# A minibinder against a PTS EIIB type-4 domain

Let's begin with the surface the binder covers: a helical stretch with exposed nonpolar side chains and, beside it, a more polar patch where a loop runs into another helix. It belongs to our target, a PTS EIIB type-4 domain-containing protein from Lactobacillales.

Here is the target: MAISFIRIDDRIIHGQVVTRWMSERKCDGVVAVDDPSANNPVLAKMLKSAVPSPLKGFVLTEEEIIKKWPKIVESKRNYFLIARSPETLVRIYESGVDFISEHQELNVGPMSVRDGAKKYGKNLSIIPSEEVAFDTLQKNGMTVSFQLVPDSKKKTWNELKAEGGES

And here is our starting minibinder, 77 residues long: MTEREFYMRLLDRHYNVLLSLMRKGIRDRRLIKYHTLEVIEALKRAGYTKKDRIDLIKALVSQFDMEDLYDEVKDKV

In silico complex, binder last:
Amino acid sequence: MAISFIRIDDRIIHGQVVTRWMSERKCDGVVAVDDPSANNPVLAKMLKSAVPSPLKGFVLTEEEIIKKWPKIVESKRNYFLIARSPETLVRIYESGVDFISEHQELNVGPMSVRDGAKKYGKNLSIIPSEEVAFDTLQKNGMTVSFQLVPDSKKKTWNELKAEGGES
Amino acid sequence: MTEREFYMRLLDRHYNVLLSLMRKGIRDRRLIKYHTLEVIEALKRAGYTKKDRIDLIKALVSQFDMEDLYDEVKDKV
């Protein structure tokens, strides 16, 4: 098993939040997948630095995780996998990164307000393409749950859809 | 030493102070703002694009849960 935790966070790697989840999930390192962050060397360095020592952080493009995935699976390490959007996860999954076989739970943290987004909570705004992505991940076997930190109230995607979002 | 190399070293110095504050859980807003402004200036002098500077500074202040600090410094970014 190579993945111990999968999270959506619009901040990518937030040091205090990641540290809090490490108290609940075994973690040997953090892998973030985000093309804009990976292609900005100073930003990538800052995000990797937010991972608490002595653990290592990696900030990869989608192309890089696709190439590295076989070695990640073979490593016998427990990685946190973090992306900014469920769309990122759908794209890499469709390209052969089978993180679902490694870990069937998706934790969703904050998602920013954007044009066309429905507000499902204080820190949770979701656009239609992301709703489709969450549906796709559930259809492929993931349990999708929204929870900022381990102590926070937990809701599933199905519960949020039943409540409805605000435009 | 080139001008870019000088400002990259200055960037590293101020960023390392911010990283130390972050890891210690220190939330001194005036100190964080001071070093954030120095990072902004160093990024500009090192030739980073405005888009890259905005992305970096937003990520930086969010590490301290100080998203409102971005509004205080955005005119300098």
């Amino acid at each position: 098993m190579a993945i111990s935790f999968i999270r959506i966070d619009d901040r990518i790697i937030h040091g205090q939040v990641v540290t809090r989840w490490m108290s609940e999930r075994k973690c040997d390192g953090v892998v973030a997948v985000d093309d804009p962050s990976a292609n900005n060397p100073v930003l990538a360095k800052m995000l990797k630095s937010a991972v608490p020592s002595p653990l290592k952080g990696f900030v990869l493009t989608e192309e890089e995780i696709i190439k590295k995935w076989p070695k990640i699976v073979e490593s016998k390490r427990n990685y946190f996998l973090i992306a900014r959007s469920p769309e990122t996860l759908v794209r890499i999954y469709e390209s052969g990164v089978d993180f679902i076989s490694e870990h069937q739970e998706l934790n969703v943290g904050p998602m920013s307000v954007r044009d066309g987004a429905k507000k499902y909570g204080k820190n949770l705004s979701i656009i239609p393409s992301e709703e489709v992505a969450f549906d796709t991940l559930q259809k492929n076997g993931m349990t999708v749950s929204f929870q900022l930190v381990p102590d926070s109230k937990k809701k599933t995607w199905n519960e949020l859809k039943a409540e409805g979002g605000e435009s | 030493m080139t001008e870019r190399e000088f400002y990259m070293r200055l960037l590293d110095r101020h960023y390392n102070v911010l990283l130390s504050l972050m890891r210690k859980g220190i939330r001194d807003r005036r100190l964080i703002k001071y070093h954030t402004l120095e990072v902004i200036e160093a990024l500009k002098r090192a030739g980073y694009t405005k888009k890259d500077r905005i992305d970096l500074i937003k990520a930086l202040v969010s590490q301290f849960d100080m998203e409102d600090l971005y509004d205080e410094v955005k005119d300098k970014v």

Every structure and binding change I describe is a computed prediction, and none has been measured.

From binder helix 1, Y15, L19 and R23 reach the target between M46 and V51. Binder Y48, in a loop, and L56 and L60, in helix 3, cover target V42 and M46. Binder S62, Q63 and D65 meet the polar patch, from target R11 to G15. We compare each mutant with the working design, meaning the best one so far.

## 1. L56R

L56R, in helix 3, ranks far worse. The leucine rests against target V42 and M46, whereas with arginine the binder cannot be placed reliably. We have no new contacts to inspect, but burying a charge against those nonpolar side chains is probably costly.

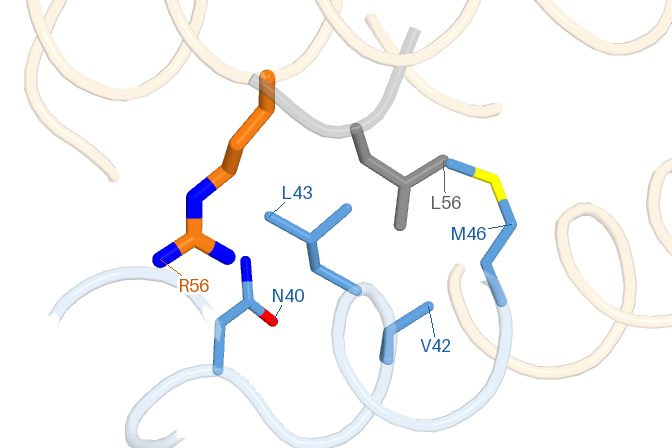
L56R near target N40, V42, L43 and M46, with the old side chain gray, the new one orange and target residues blue. The close-ups each come from a single predicted structure, whose polar contacts are dashed; the text follows the consensus of the predictions, so the two can differ.

## 2. R23S

With R23S, in helix 1, predicted binding is essentially unchanged. Arginine hydrogen-bonds to the backbone of target S49 and V51, while the short serine makes no lasting contact. Those bonds apparently add little, perhaps because water can make them just as well. We keep arginine.

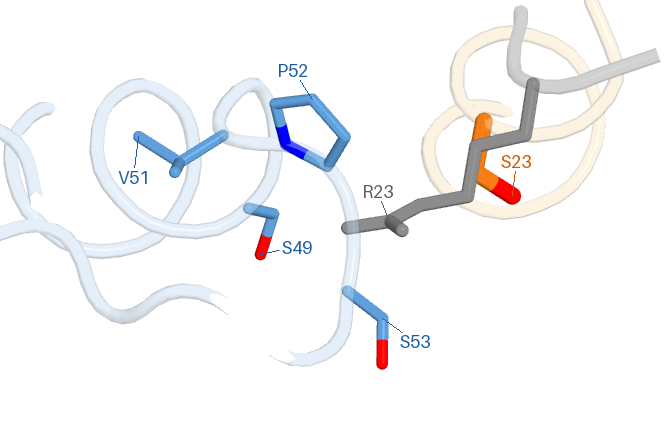
R23S beside target S49, V51, P52 and S53.

## 3. Q63T

Q63T, in helix 3, brings a large predicted loss. Glutamine hydrogen-bonds to the backbone of target I13 and G15, and the threonine mutant yields no trustworthy bound structure. A shorter, branched side chain plausibly cannot reach those backbone groups.

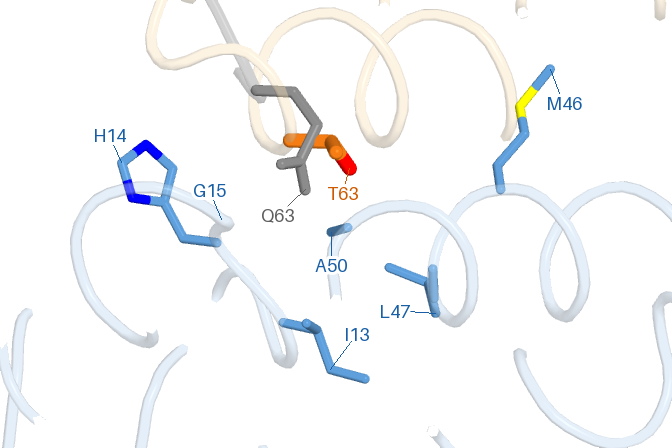
Q63T with target I13, H14, G15 and M46.

## 4. L19N

L19N, in helix 1, ranks about the same. Leucine lies against target S49, which asparagine only grazes, and binder L56 loses contact with target M46. Covering a small, polar serine seems to earn leucine little. Our working design is still the starting sequence.

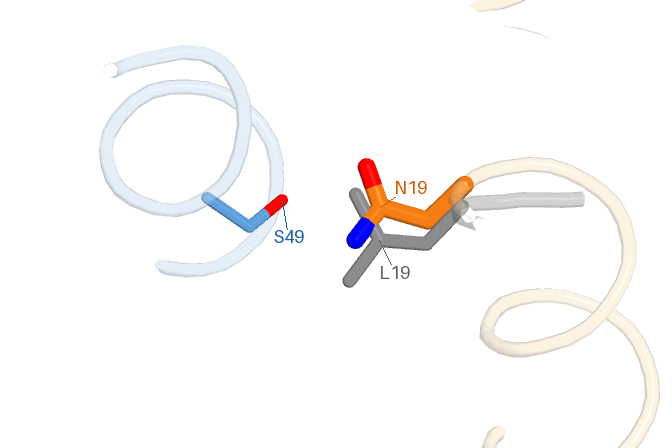
L19N next to target S49.

## 5. Y15L

Y15L, in helix 1, is predicted to strengthen binding greatly. Tyrosine leans on target M46 and S49 and hydrogen-bonds to the M46 backbone, while leucine merely brushes target V42 and K45.

Now look at the neighbours. Binder N16 gains a hydrogen bond to target K45, and binder L19 and M22 reach target M46 and A50 respectively, although binder L56 leaves M46. My inference is that removing the bulky ring lets helix 1 settle more comfortably. We carry Y15L forward.

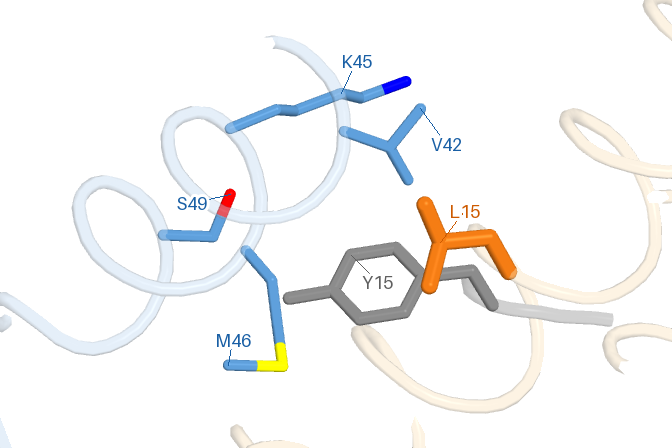
Y15L among target V42, K45, M46 and S49.

## 6. Q63L

For Q63L, the predicted effect is strongly negative. Leucine preserves glutamine's contact with target M46 but cannot hydrogen-bond to the backbone of target I13 and G15. Meanwhile, that methionine gains binder L15 as a partner and loses binder A59. Taken with the threonine mutant, this suggests that the position needs both glutamine's reach and its amide.

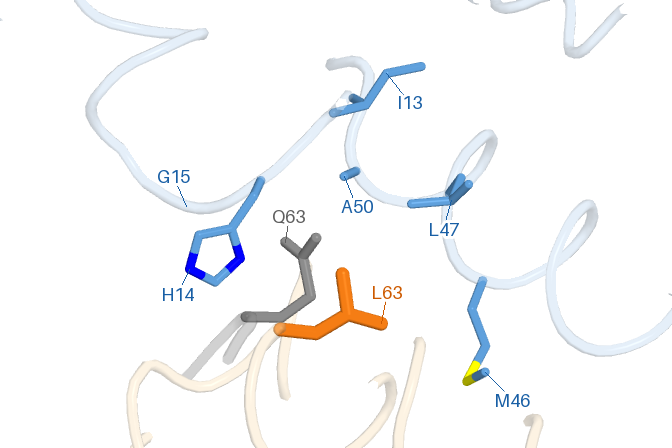
Q63L with target I13, H14, G15 and M46.

## 7. R4K

R4K, early in helix 1, has a neutral predicted effect. Neither side chain holds a contact with the target, and the positive charge is conserved. Binder L56 regains target M46 without a noticeable benefit, so we leave this replacement behind.

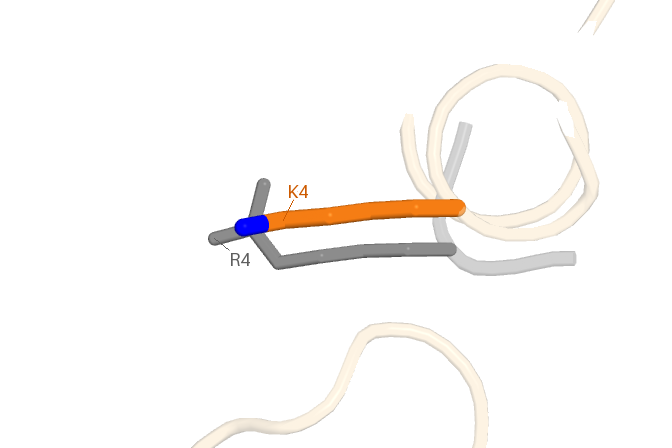
R4K, with no target residue near enough to draw.

## 8. Y48I

Y48I, in the loop before helix 3, gives a predicted gain. Both residues sit against target V42, but the surroundings shift. Binder L43, in helix 2, joins in on that valine, and binder M22 moves from target A50 to G15 and Q16. Binder N16 and L19 release target K45 and M46 respectively.

A compact aliphatic side chain may let the binder close more snugly around the valine. The working design is now Y15L/Y48I.

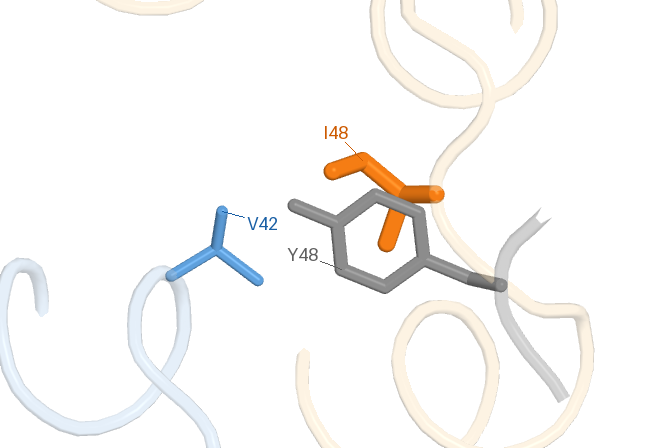
Y48I beside target V42.

## 9. D55T

D55T, in helix 3, is predicted to weaken binding sharply. Aspartate only skims target N40 and L43, and threonine skims just the latter, so the direct contacts don't explain a loss this large.

Elsewhere, the shifts we just saw at binder N16, L19, M22 and L43 all reverse. Threonine branches close to the backbone and suits helices poorly, so it may disturb how the binder sits, or the lost charge may matter.

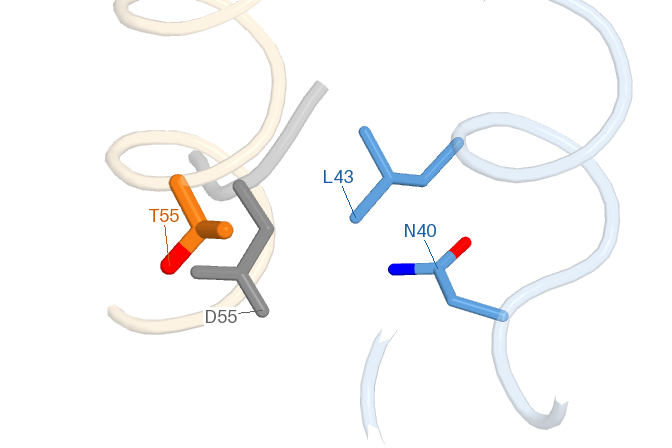
D55T near target N40 and L43.

## 10. L15M

L15M leaves the ranking about where it is. In the working design leucine now rests on target M46, which methionine touches only lightly. Binder M22 also leaves target G15 and Q16, and binder D52 loses a hydrogen bond to target N40. Even so, a flexible nonpolar side chain seems acceptable here. Leucine stays.

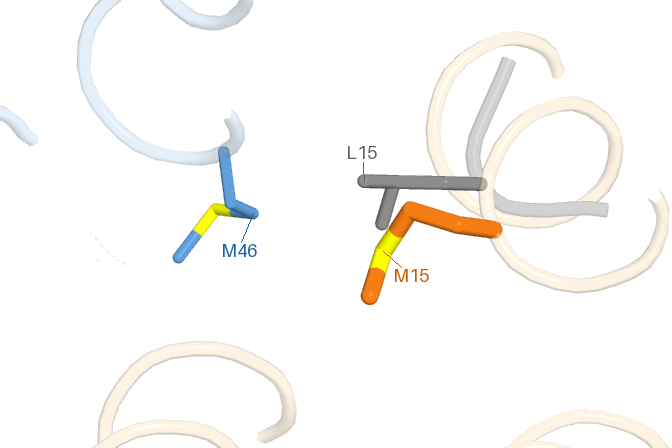
L15M next to target M46.

## 11. L11F

The predicted effect of L11F, in helix 1, is positive. Leucine hardly reaches target V42, whereas phenylalanine presses against it, with no contacts changing elsewhere. The larger ring probably fills a gap and shields more of the valine from water. Our working design becomes L11F/Y15L/Y48I.

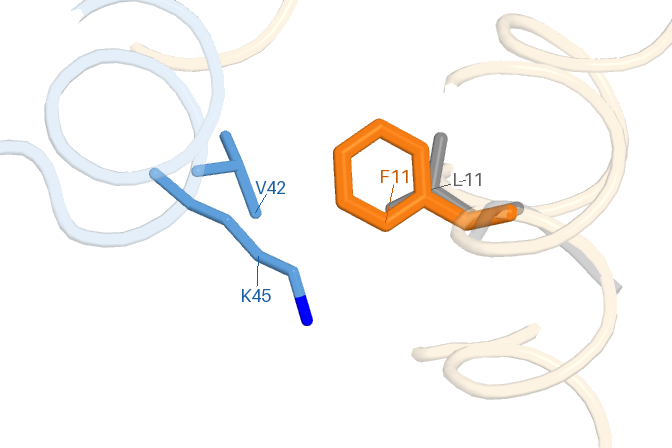
L11F with target V42 and K45.

## 12. L19H

L19H ranks worse. Where leucine meets only target S49, histidine lies across M46, S49 and A50 and hydrogen-bonds to the M46 backbone. Binder S62 and Q63 add contacts with target R11 and H14 respectively, while binder M22 loses target G15.

The richer contacts don't account for the result. Perhaps partly burying a polar ring costs more than they return.

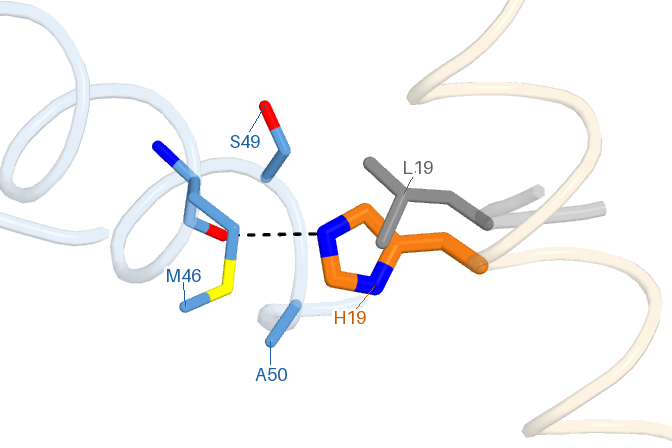
L19H beside target M46, S49 and A50.

## 13. D52N

D52N, in helix 3, brings neither a predicted gain nor a loss. Aspartate and asparagine both nestle against target N40, hydrogen-bonding through backbone and side chain. Their shared shape and polarity appear to matter more than charge. We retain aspartate.

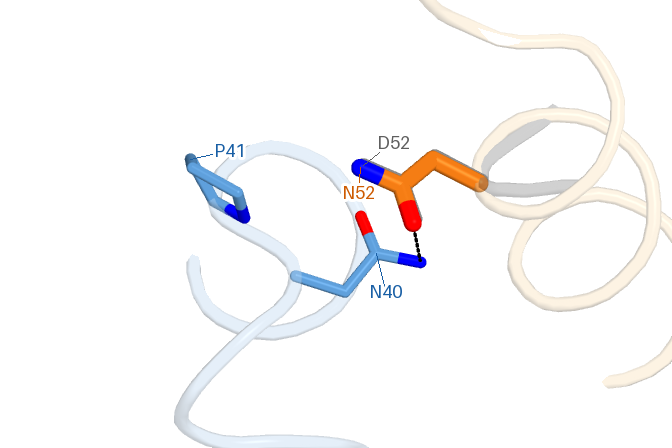
D52N near target N40 and P41.

## 14. R23L

R23L ranks roughly level with the working design. Arginine's hydrogen bond to the target S49 backbone gives way to nonpolar contact with target G15 and P52. Binder L19 and L60 also pick up target M46, and binder M22 picks up target A50. As with serine, the position looks tolerant, and arginine remains.

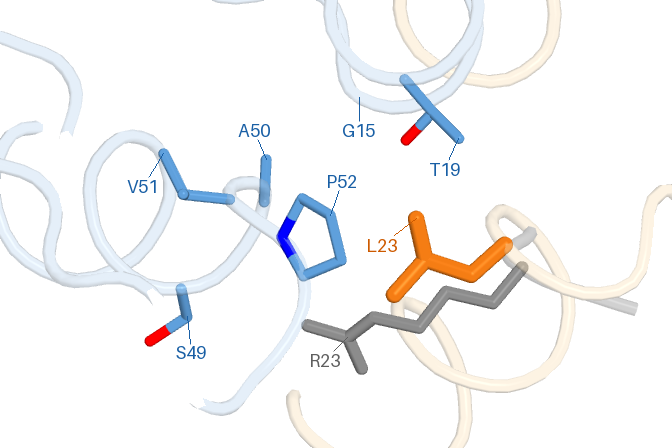
R23L among target G15, S49, A50 and P52.

## 15. L15W

With L15W we see a predicted loss. Tryptophan keeps leucine's contact with target M46 and adds a hydrogen bond to target S49, and binder L60 reaches that methionine too. However, binder F11 and L43 both come off target V42, and binder M22 comes off target G15. Like tyrosine, this large ring seems to make its own contacts at its neighbours' expense, so we keep leucine.

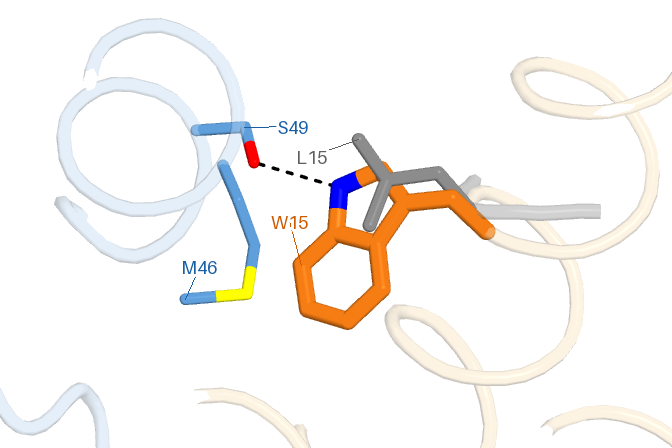
L15W with target M46 and S49.

## What this target wants from a binder

The best design overall is L11F/Y15L/Y48I. It ranks far better than the start, and its interface is predicted with confidence.

Here is its sequence: MTEREFYMRLFDRHLNVLLSLMRKGIRDRRLIKYHTLEVIEALKRAGITKKDRIDLIKALVSQFDMEDLYDEVKDKV

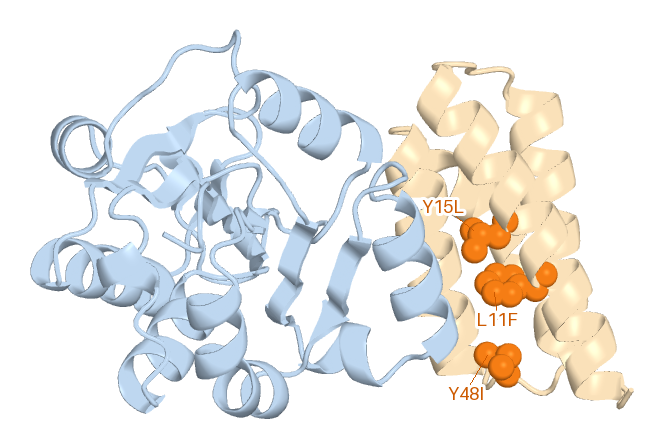
The final complex, with the target pale blue, the binder pale orange and the side chains of L11F/Y15L/Y48I as orange spheres.

The predictions favor a well-fitted nonpolar cover over target V42 and M46. On the binder, that means phenylalanine at 11, isoleucine at 48, leucine at 56, and leucine or methionine at 15, supported by L43.

They also favor specific polar residues. Keep binder Q63 for the backbone of target I13 and G15, and aspartate or asparagine at binder position 52 for target N40. Keep binder D55 too, though its role is unclear. Binder S62 and D65 engage target H14 and R11, but no mutant tests them, while binder positions 4 and 23 tolerate the replacements tried.

Within the binder, the predictions argue against arginine at 56, threonine at 55, threonine or leucine at 63, and bulky rings at 15 or 19, even when such a ring offers an extra hydrogen bond.